# Sequence changes in a nanobody against a bacterial NADPH-dependent oxidoreductase

The target was a bacterial NADPH-dependent oxidoreductase: MITIIAGTNRPDANSRKVAHSLLRFYENAGKQAQILDLADLPQEIFLPESYGEKPAGFQPFADSVLASSGLHVVTPEYNGGFPGILKYFIDMLPFPESFEDRPVAFTGVAAGMFGALRPVEQLQQIFAYRNAHIYPSRVFIMKVNDVLNDAGELDDAEIAGRLKEQSEGFAAFVAQLNKK

The starting nanobody, numbered sequentially along its chain like the target, was this: QVQLQESGGGLVQAGGSLRLSCAASGGTLSINIMGWFRQAPGKEREFVAASSWNIGPTYYADSVRGRFTISRDNAKNTVYLEMNSLKPEDTAVYYCAATYGVFSDQSIGRRYDFWGQGTQVTVSS

Modelled complex:
């Protein structure tokens, strides 16, 4: 099971639309995937008490990460970084088991020219600190509004090809690591 | 292209029982949750029940808890809704829905990716 993390809680986010495209690429490659959307996190995750005792509604999200053979994080760029909700999610996951030896891939999504390069590099440092296996092929989707159609699907053959290649390569990377 | 097909709707007297079925076909590999929604005339569609496809919980709306039971047959990609102690307020079109998403109790009634055509359930007094 590949868990695709839609790395924002913003309504109608383009990163969520890209996450659905990635899921279709994994399915077409015969790989099971699911979407973990941060908009669905329980409101109580933001309470100070949640550092010591997670709200019951958080358990399905933590369990999904722990059961995942690999993670594919899709992030926008907010103020030169990844969204605050994504850092909260990372901080609330069980450690080290959510991260250690877990394969992770990254896709950046932005309206601007750099395709969320900064957030992706910041996230790579965070996951590497916790001994995740970083898949090196990243995709940065620039000017994302120009490559999504009205249905929220990728309407650019080059970007779709890069995401297809990334998802297939990551699935193979995950399979190789699980052979131990 | 996930396709969902409901069956089992009909007319029943108050206090009676019905069993709804929903079969999923097409690209079902990544379906994580299947469930039931209902919509009475002039009302918004509301969540009824859902089952996780993997090891995980079942979910129920408060209005049906204790009366309805959701179950699944993973080999047939089918979810069932056993409806007991039916009331006139249960009258609605019942829709099967499926999603790739991960949800809690608080979010289970939100975005589903695929929907069936609906089946009418009518409970007469």
């Amino acid at each position: 099971m590949i868990t695709i993390i839609a790395g924002t809680n913003r309504p109608d986010a383009n990163s969520r639309k890209v996450a659905h495209s990635l899921l279709r690429f994994y399915e077409n490659a015969g790989k099971q995937a699911q979407i973990l959307d941060l908009a669905d996190l329980p409101q109580e995750i933001f309470l100070p008490e949640s550092y010591g005792e997670k709200p019951a509604g958080f358990q399905p999200f933590a369990d999904s990460v722990l059961a995942s053979s690999g993670l594919h994080v899709v992030t926008p760029e907010y103020n030169g970084g990844f969204p605050g909700i994504l850092k909260y999610f990372i901080d609330m996951l069980p450690f080290p088991e959510s991260f250690e030896d877990r394969p992770v891939a990254f896709t950046g999504v932005a309206a601007g020219m750099f395709g969320a390069l900064r957030p992706v590099e910041q996230l790579q440092q965070i996951f590497a600190y916790r001994n995740a296996h970083i898949y090196p092929s990243r995709v940065f989707i620039m000017k994302v509004n120009d490559v999504l159609n009205d249905a929220g699907e990728l309407d650019d053959a080059e970007i779709a090809g890069r995401l297809k290649e990334q998802s297939e390569g990551f699935a193979a990377f995950v399979a190789q690591l699980n052979k131990k | 292209q996930v396709q969902l097909q409901e069956s089992g709707g009909g007319l029943v007297q108050a206090g009676g029982s019905l069993r709804l079925s929903c079969a999923a076909s097409g690209g079902t590999l990544s379906i994580n949750i299947m469930g039931w929604f209902r919509q009475a005339p002039g009302k918004e569609r509301e969540f009824v029940a859902a089952s996780s496809w993997n090891i995980g919980p079942t979910y129920y709306a408060d209005s049906v808890r204790g009366r309805f039971t959701i179950s699944r047959d993973n080999a047939k990609n089918t979810v069932y809704l056993e409806m007991n102690s039916l009331k006139p307020e249960d009258t609605a079109v019942y829709y099967c829905a499926a999603t790739y998403g991960v949800f809690s109790d608080q979010s289970i009634g939100r975005r589903y990716d695929f929907w069936g055509q609906g089946t009418q359930v009518t409970v007469s007094s």

The structures were computed rather than measured, so every effect on binding is a prediction.

1. We began with Y100I in the nanobody's CDR3, and predicted affinity fell. Tyr100 had rested against target Leu23 and Ile35, hydrogen-bonded to Glu27 and paired its backbone with that of Ile35. Isoleucine offered neither ring nor hydroxyl, and the variant had no reliable placement on the target, so we could not tell which loss mattered.

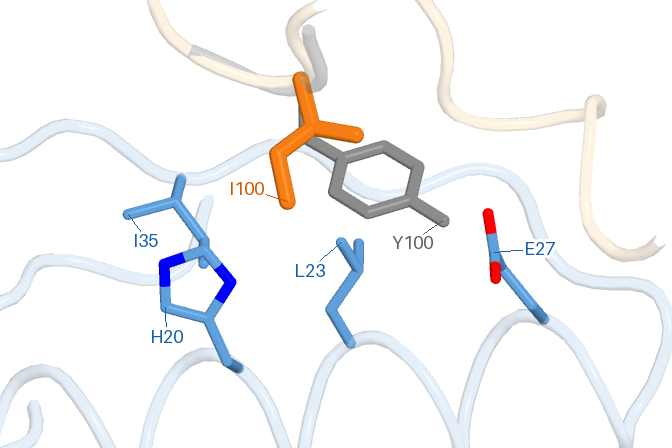
Y100I is shown with the old side chain in gray, the new one in orange, and target His20, Leu23, Glu27 and Ile35 in blue. Here and below, any dashes link polar atoms that lie close in one sampled model; only those that persist from model to model count as bonds in the text.

2. With L29Q in CDR1, computed binding went down. Leu29 had lain along the target loop of Gly30, Lys31 and Gln32, its backbone hydrogen-bonded to Gln32. No dependable complex emerged with glutamine, whose polar amide may have been a poorer cover for that loop.

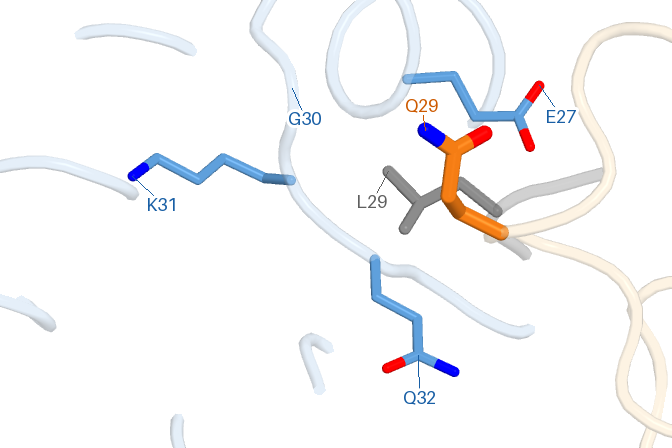
L29Q is overlaid on the parent's pose beside target Glu27, Gly30, Lys31 and Gln32.

3. Combining Y59D in CDR2 with Y100M and R110M in CDR3 was predicted to be damaging. Beyond the Tyr100 contacts, this put at risk a hydrogen bond from Arg110 to the backbone of target Ala39 and a faint contact between Tyr59 and target Pro60. The variant's position was uncertain, and no single change could be blamed.

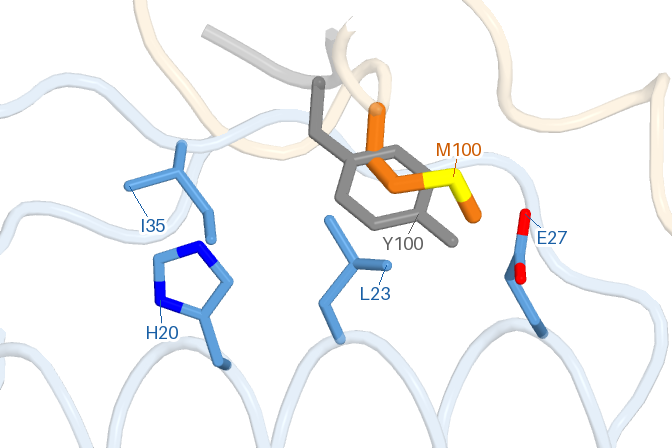
Y100M is laid onto the parent's pose near target His20, Leu23, Glu27 and Ile35.

4. For D113S in CDR3, predicted affinity was lower. Asp113 had hydrogen-bonded to His20 on a target helix. Serine, shorter and uncharged, may have been unable to keep that bond, although there was no trustworthy structure in which to check.

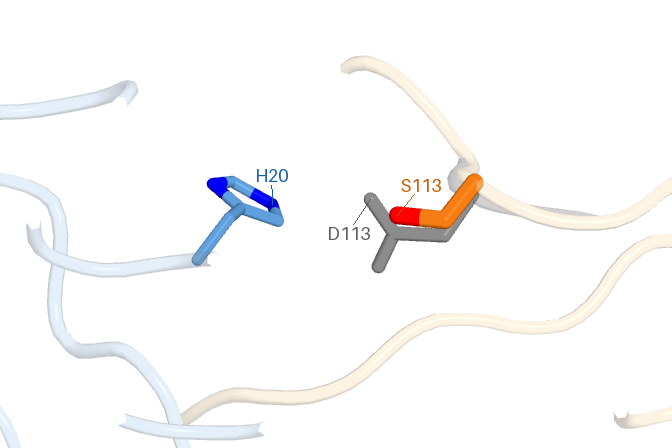
D113S is superimposed on the parent's pose next to target His20.

5. Next came Y59F in CDR2, and computed binding went down. Tyr59 had only grazed target Pro60, yet removing its hydroxyl left the nanobody without a well-defined placement. The contacts did not explain this result.

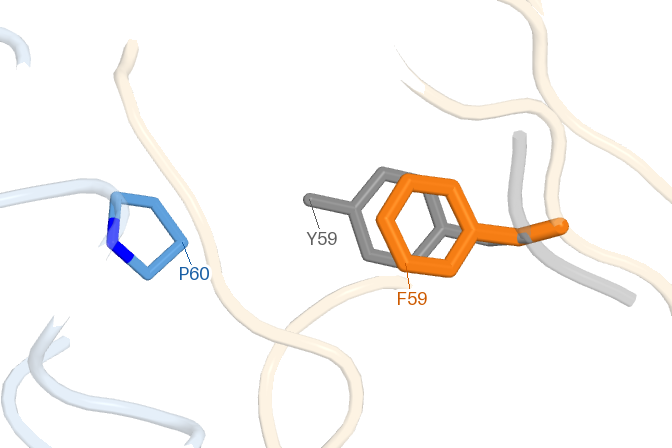
Y59F is shown beside target Pro60.

6. When Y100W, F103V and R111F were made together in CDR3, predicted affinity fell. Phe103 had leaned on target Asp40, while Arg111 had formed salt bridges with target Asp37 and Asp40, despite the nearby positive charge of target Arg16. No convincing complex was found. Removing the charge that faced this acidic patch was a plausible cause, but so were the bulkier ring at 100 and the smaller side chain at 103.

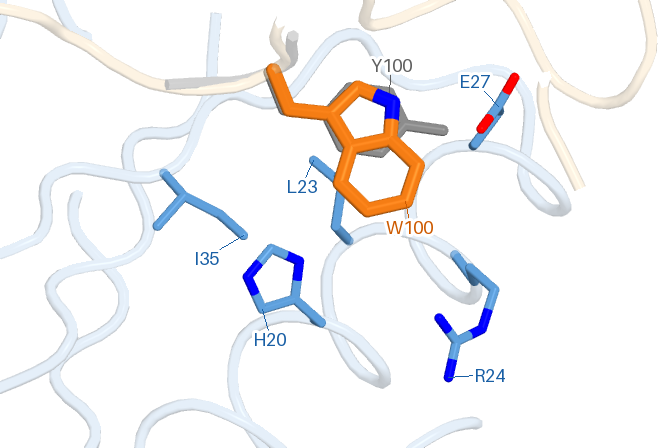
Y100W appears with target His20, Leu23, Arg24, Glu27 and Ile35.

7. The CDR1 change L29M was predicted to be tolerated, with binding about level. Methionine, flexible and nonpolar, kept leucine's contacts with the target loop and also reached Glu27, while binder Ser107 lost its hold on target Asp40. The gain and loss may have cancelled, and the starting design remained the parent sequence.

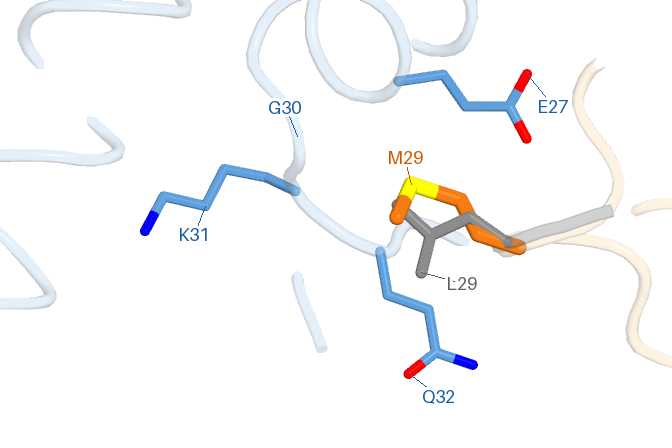
L29M is shown against target Glu27, Gly30, Lys31 and Gln32.

8. With V102R in CDR3, predicted affinity was lower. Val102 had nestled among target Gln34, Pro60, Phe61 and Ser64, with a backbone-to-backbone hydrogen bond to Ile35. The variant could not be placed reliably, probably because a long, charged side chain did not suit this confined, partly hydrophobic site.

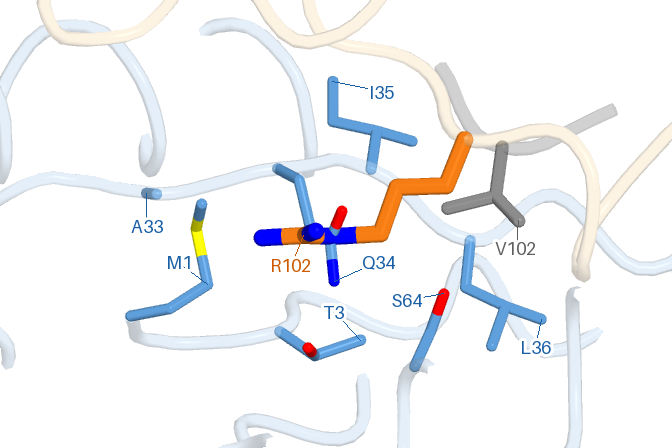
V102R is overlaid on the parent's pose among target residues including Gln34, Ile35, Leu36 and Ser64.

9. We then saw N54F in CDR2 with Y100L and G101Q in CDR3, and computed binding went down. Asn54 had only brushed target Met1 and Gln32, as Gly101 had brushed Ile35. Tyr100 had the most contacts to lose, but with the changes combined and the complex unresolved, its role remained a guess.

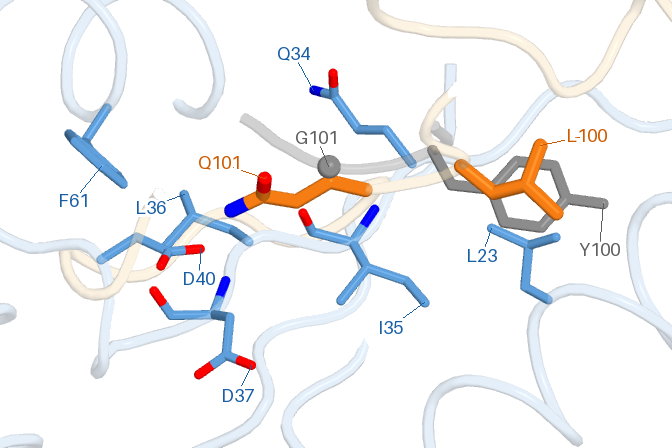
Y100L and G101Q are laid onto the parent's pose near target residues including Leu23, Ile35, Asp37 and Asp40.

10. Predicted affinity fell for G27A and S30H in CDR1 together with D113S. Ser30 had fitted against target Leu23, Glu27 and Ala33, hydrogen-bonding to the latter two, whereas Gly27 had scarcely met target Glu27. Histidine may have been too large there, but no clear binding mode emerged, and D113S had already been unfavorable alone.

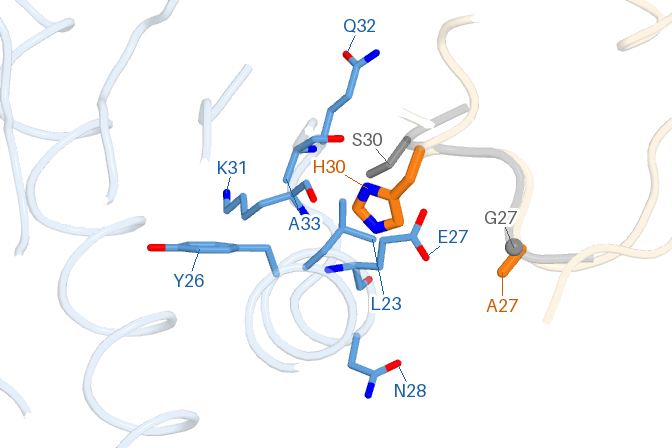
S30H and G27A are superimposed on the parent's pose by target residues including Leu23, Glu27 and Ala33.

11. The CDR3 set G101S, S104Q and Q106L was predicted to be damaging. Ser104 had sat against target Gly57, and Gln106 had hydrogen-bonded to target Glu44. Glutamine might have crowded the first site, and a leucine side chain could not supply the bond, but the modelled arrangement was too uncertain to separate these effects from that of Ser101.

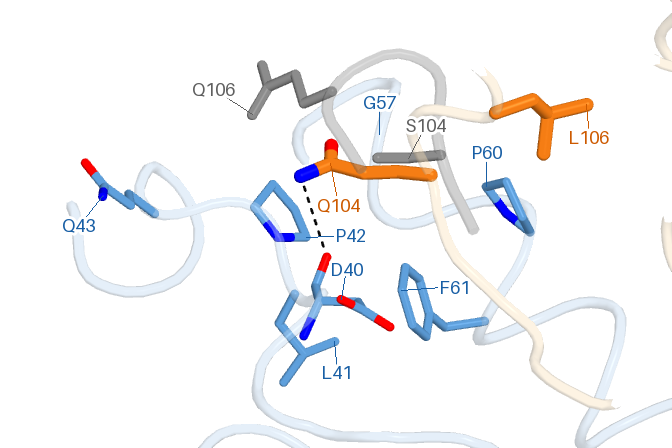
S104Q and Q106L appear with target residues including Asp40, Pro42, Gly57 and Phe61.

12. With G101Y in CDR3, predicted affinity rose sharply. Where glycine had hardly reached target Ile35, tyrosine lay against Arg16, His20, Ile35 and Asp37 and hydrogen-bonded to His20. The ring apparently filled unused space between the target's helix and strand while bringing a polar group to it. Elsewhere, binder Arg110 gained a salt bridge to target Asp40, and Ser107 lost its hydrogen bond to that residue's backbone. This variant became the parent sequence.

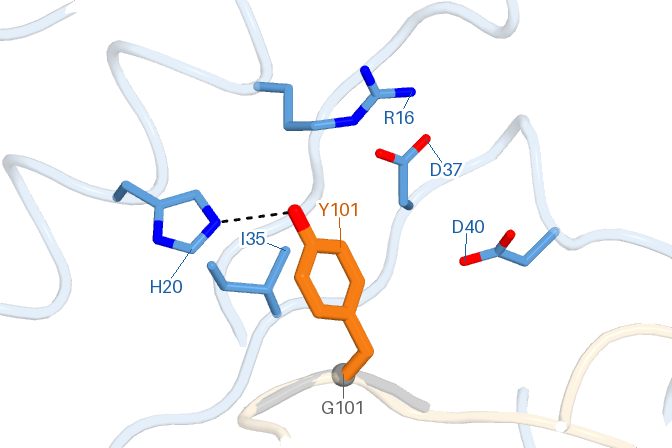
G101Y is shown among target Arg16, His20, Ile35, Asp37 and Asp40.

13. On that background, S52N and I55T in CDR2 were combined with Y100N, and computed binding went down steeply. Neither CDR2 position had a steady target contact before or after. Asn100 kept target Leu23 and the backbone bond to Ile35 but no longer pressed against Ile35. Binder Tyr101 lost target Arg16, Val102 traded target Pro60 for Leu36, and Arg111 replaced Ser107 in resting against target Asp40. These modest shifts did not readily explain so large a drop.

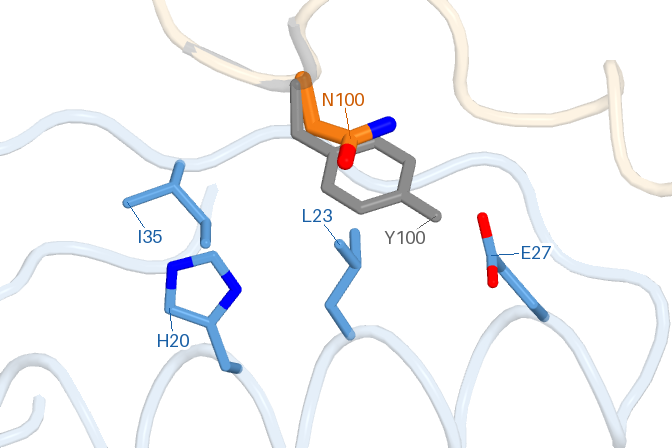
Y100N is drawn with target His20, Leu23, Glu27 and Ile35.

14. Y100N appeared again, now with N32S in CDR1 and F103L in CDR3, and predicted affinity was higher. Ser32 preserved the hydrogen bond to target Gln34, Asn100 behaved as before, and Leu103 only skimmed target Asp40 and Pro60. The backbone bond of binder Leu29 moved from target Gln32 to the backbone of Ala33, Val102 gained target Leu36, and Ser30 lost contacts with target Glu27. Smaller side chains may have let the loops settle along the target strand, though no one change could take the credit. All three entered the parent sequence.

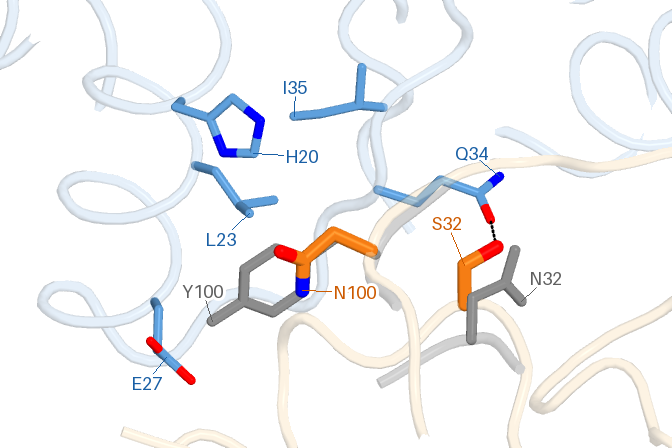
Y100N and N32S are shown with target His20, Leu23, Glu27, Gln34 and Ile35.

15. For L29F and S32T with the reversion L103F, predicted affinity was far lower. Phe29 gave up leucine's close fit along the target loop, and its backbone bond returned from Ala33 to Gln32. Thr32 lost the hydrogen bond to target Gln34, while position 103 stayed marginal. Binder Ser30 shifted from target Leu23 toward Glu27 and Ala33, and Gln106 met target Pro42. Added bulk may have disturbed the seating of CDR1.

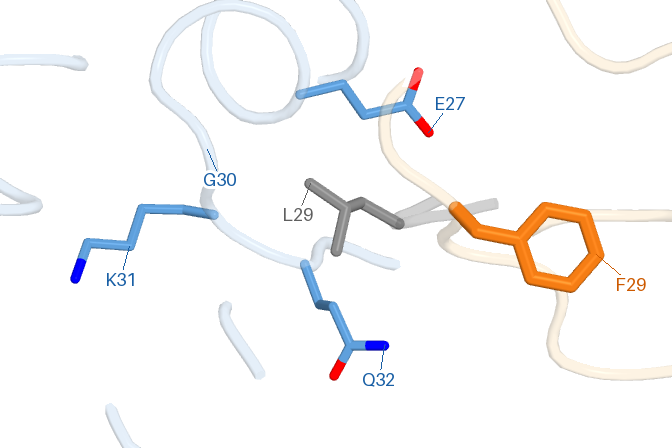
L29F appears beside target Glu27, Gly30, Lys31 and Gln32.

16. L29K in CDR1, with N54V and I55Y in CDR2, left computed binding essentially unchanged. Lys29 kept the loop contacts, presumably through its long carbon chain, and added target Glu27 and a backbone bond to Gln32. Val54 settled against target Met1 and Gln32. Where Ile55 had touched target Ala67 in this parent, tyrosine also reached Met1 and Ser64 and hydrogen-bonded to Gln34 and the Ser64 backbone. The richer contacts brought no evident benefit, and the changes were not kept.

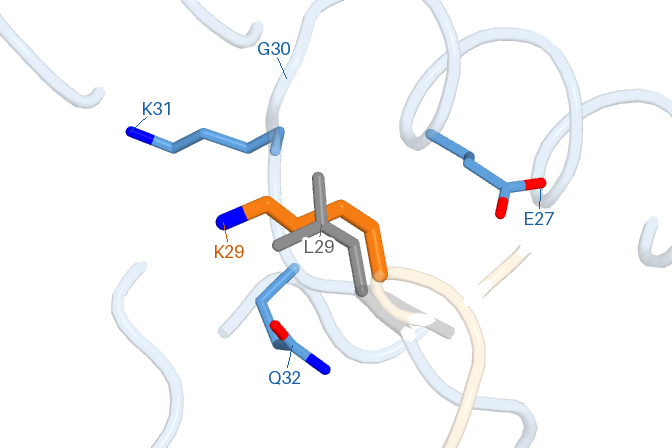
L29K is drawn alongside target Glu27, Gly30, Lys31 and Gln32.

17. Together, G27D, N100S and L103F were predicted to be severely damaging, and no credible complex was obtained. Gly27 had been near target Glu27, so aspartate may have introduced charge repulsion. Serine may also have been too short to keep the contact between Asn100 and target Leu23. Neither idea could be separated from the return of phenylalanine at 103.

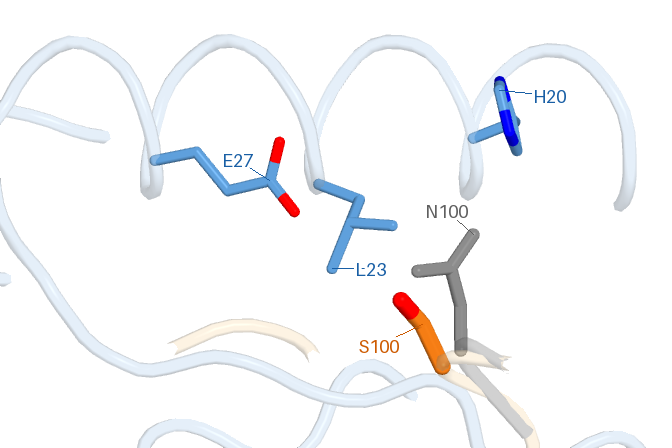
N100S is shown near target His20, Leu23 and Glu27.

18. With I55T in CDR2 and G109E and R111K in CDR3, computed binding went up. Thr55 touched target Asp63 instead of Ala67, and position 109 still had no steady contact. Lys111 kept the salt bridge to target Asp40 and lost the one to Asp37, but no longer sat close to target Arg16. Binder Ser32 also drew against target Gln34, and Ser104 gained a hydrogen bond to the target's Asp40 backbone. Relief of charge repulsion was a plausible contributor, although R111K was never tried alone. All three changes were kept.

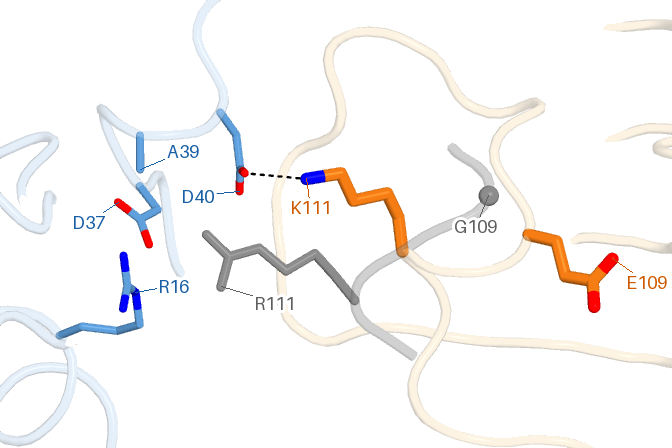
R111K and G109E appear with target Arg16, Asp37, Ala39 and Asp40.

Variant 18 was the best design overall, with predicted affinity far higher than at the start. It carried N32S, I55T, Y100N, G101Y, F103L, G109E and R111K: QVQLQESGGGLVQAGGSLRLSCAASGGTLSISIMGWFRQAPGKEREFVAASSWNTGPTYYADSVRGRFTISRDNAKNTVYLEMNSLKPEDTAVYYCAATNYVLSDQSIERKYDFWGQGTQVTVSS

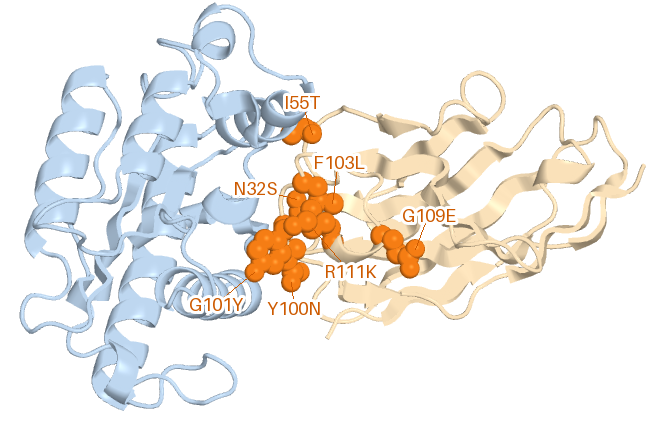
The whole final complex is shown with the target in pale blue, the binder in pale orange and the side chains that differ from the start as orange spheres.

So what did this target want from a binder? The predictions favored a CDR3 anchored to the target strand, with binder positions 100 and 102 both pairing their backbones with Ile35. Between them they favored tyrosine at 101, reaching target His20 and Asp37, the only change that raised predicted affinity on its own. At 102, compact, nonpolar valine suited the site beside target Leu36, Pro60 and Phe61. The side chain at 100 depended on context, since asparagine appeared in both a gain and a large loss.

Around that core, the predictions favored leucine or a flexible chain such as methionine at binder position 29, small serines at 30, 32 and 104, and a positive residue at 111 that met target Asp40 while staying clear of Arg16. Positions 54 and 55 accepted varied side chains, though extra contacts there did not guarantee higher predicted affinity.

They argued against arginine at 102 and glutamine at 29 and, in the starting background, against Y100I, Y59F and D113S. More tentatively, because these came in combinations, they disfavored added bulk in CDR1, an acidic residue facing target Glu27, and restoring phenylalanine at 103 once leucine was in place.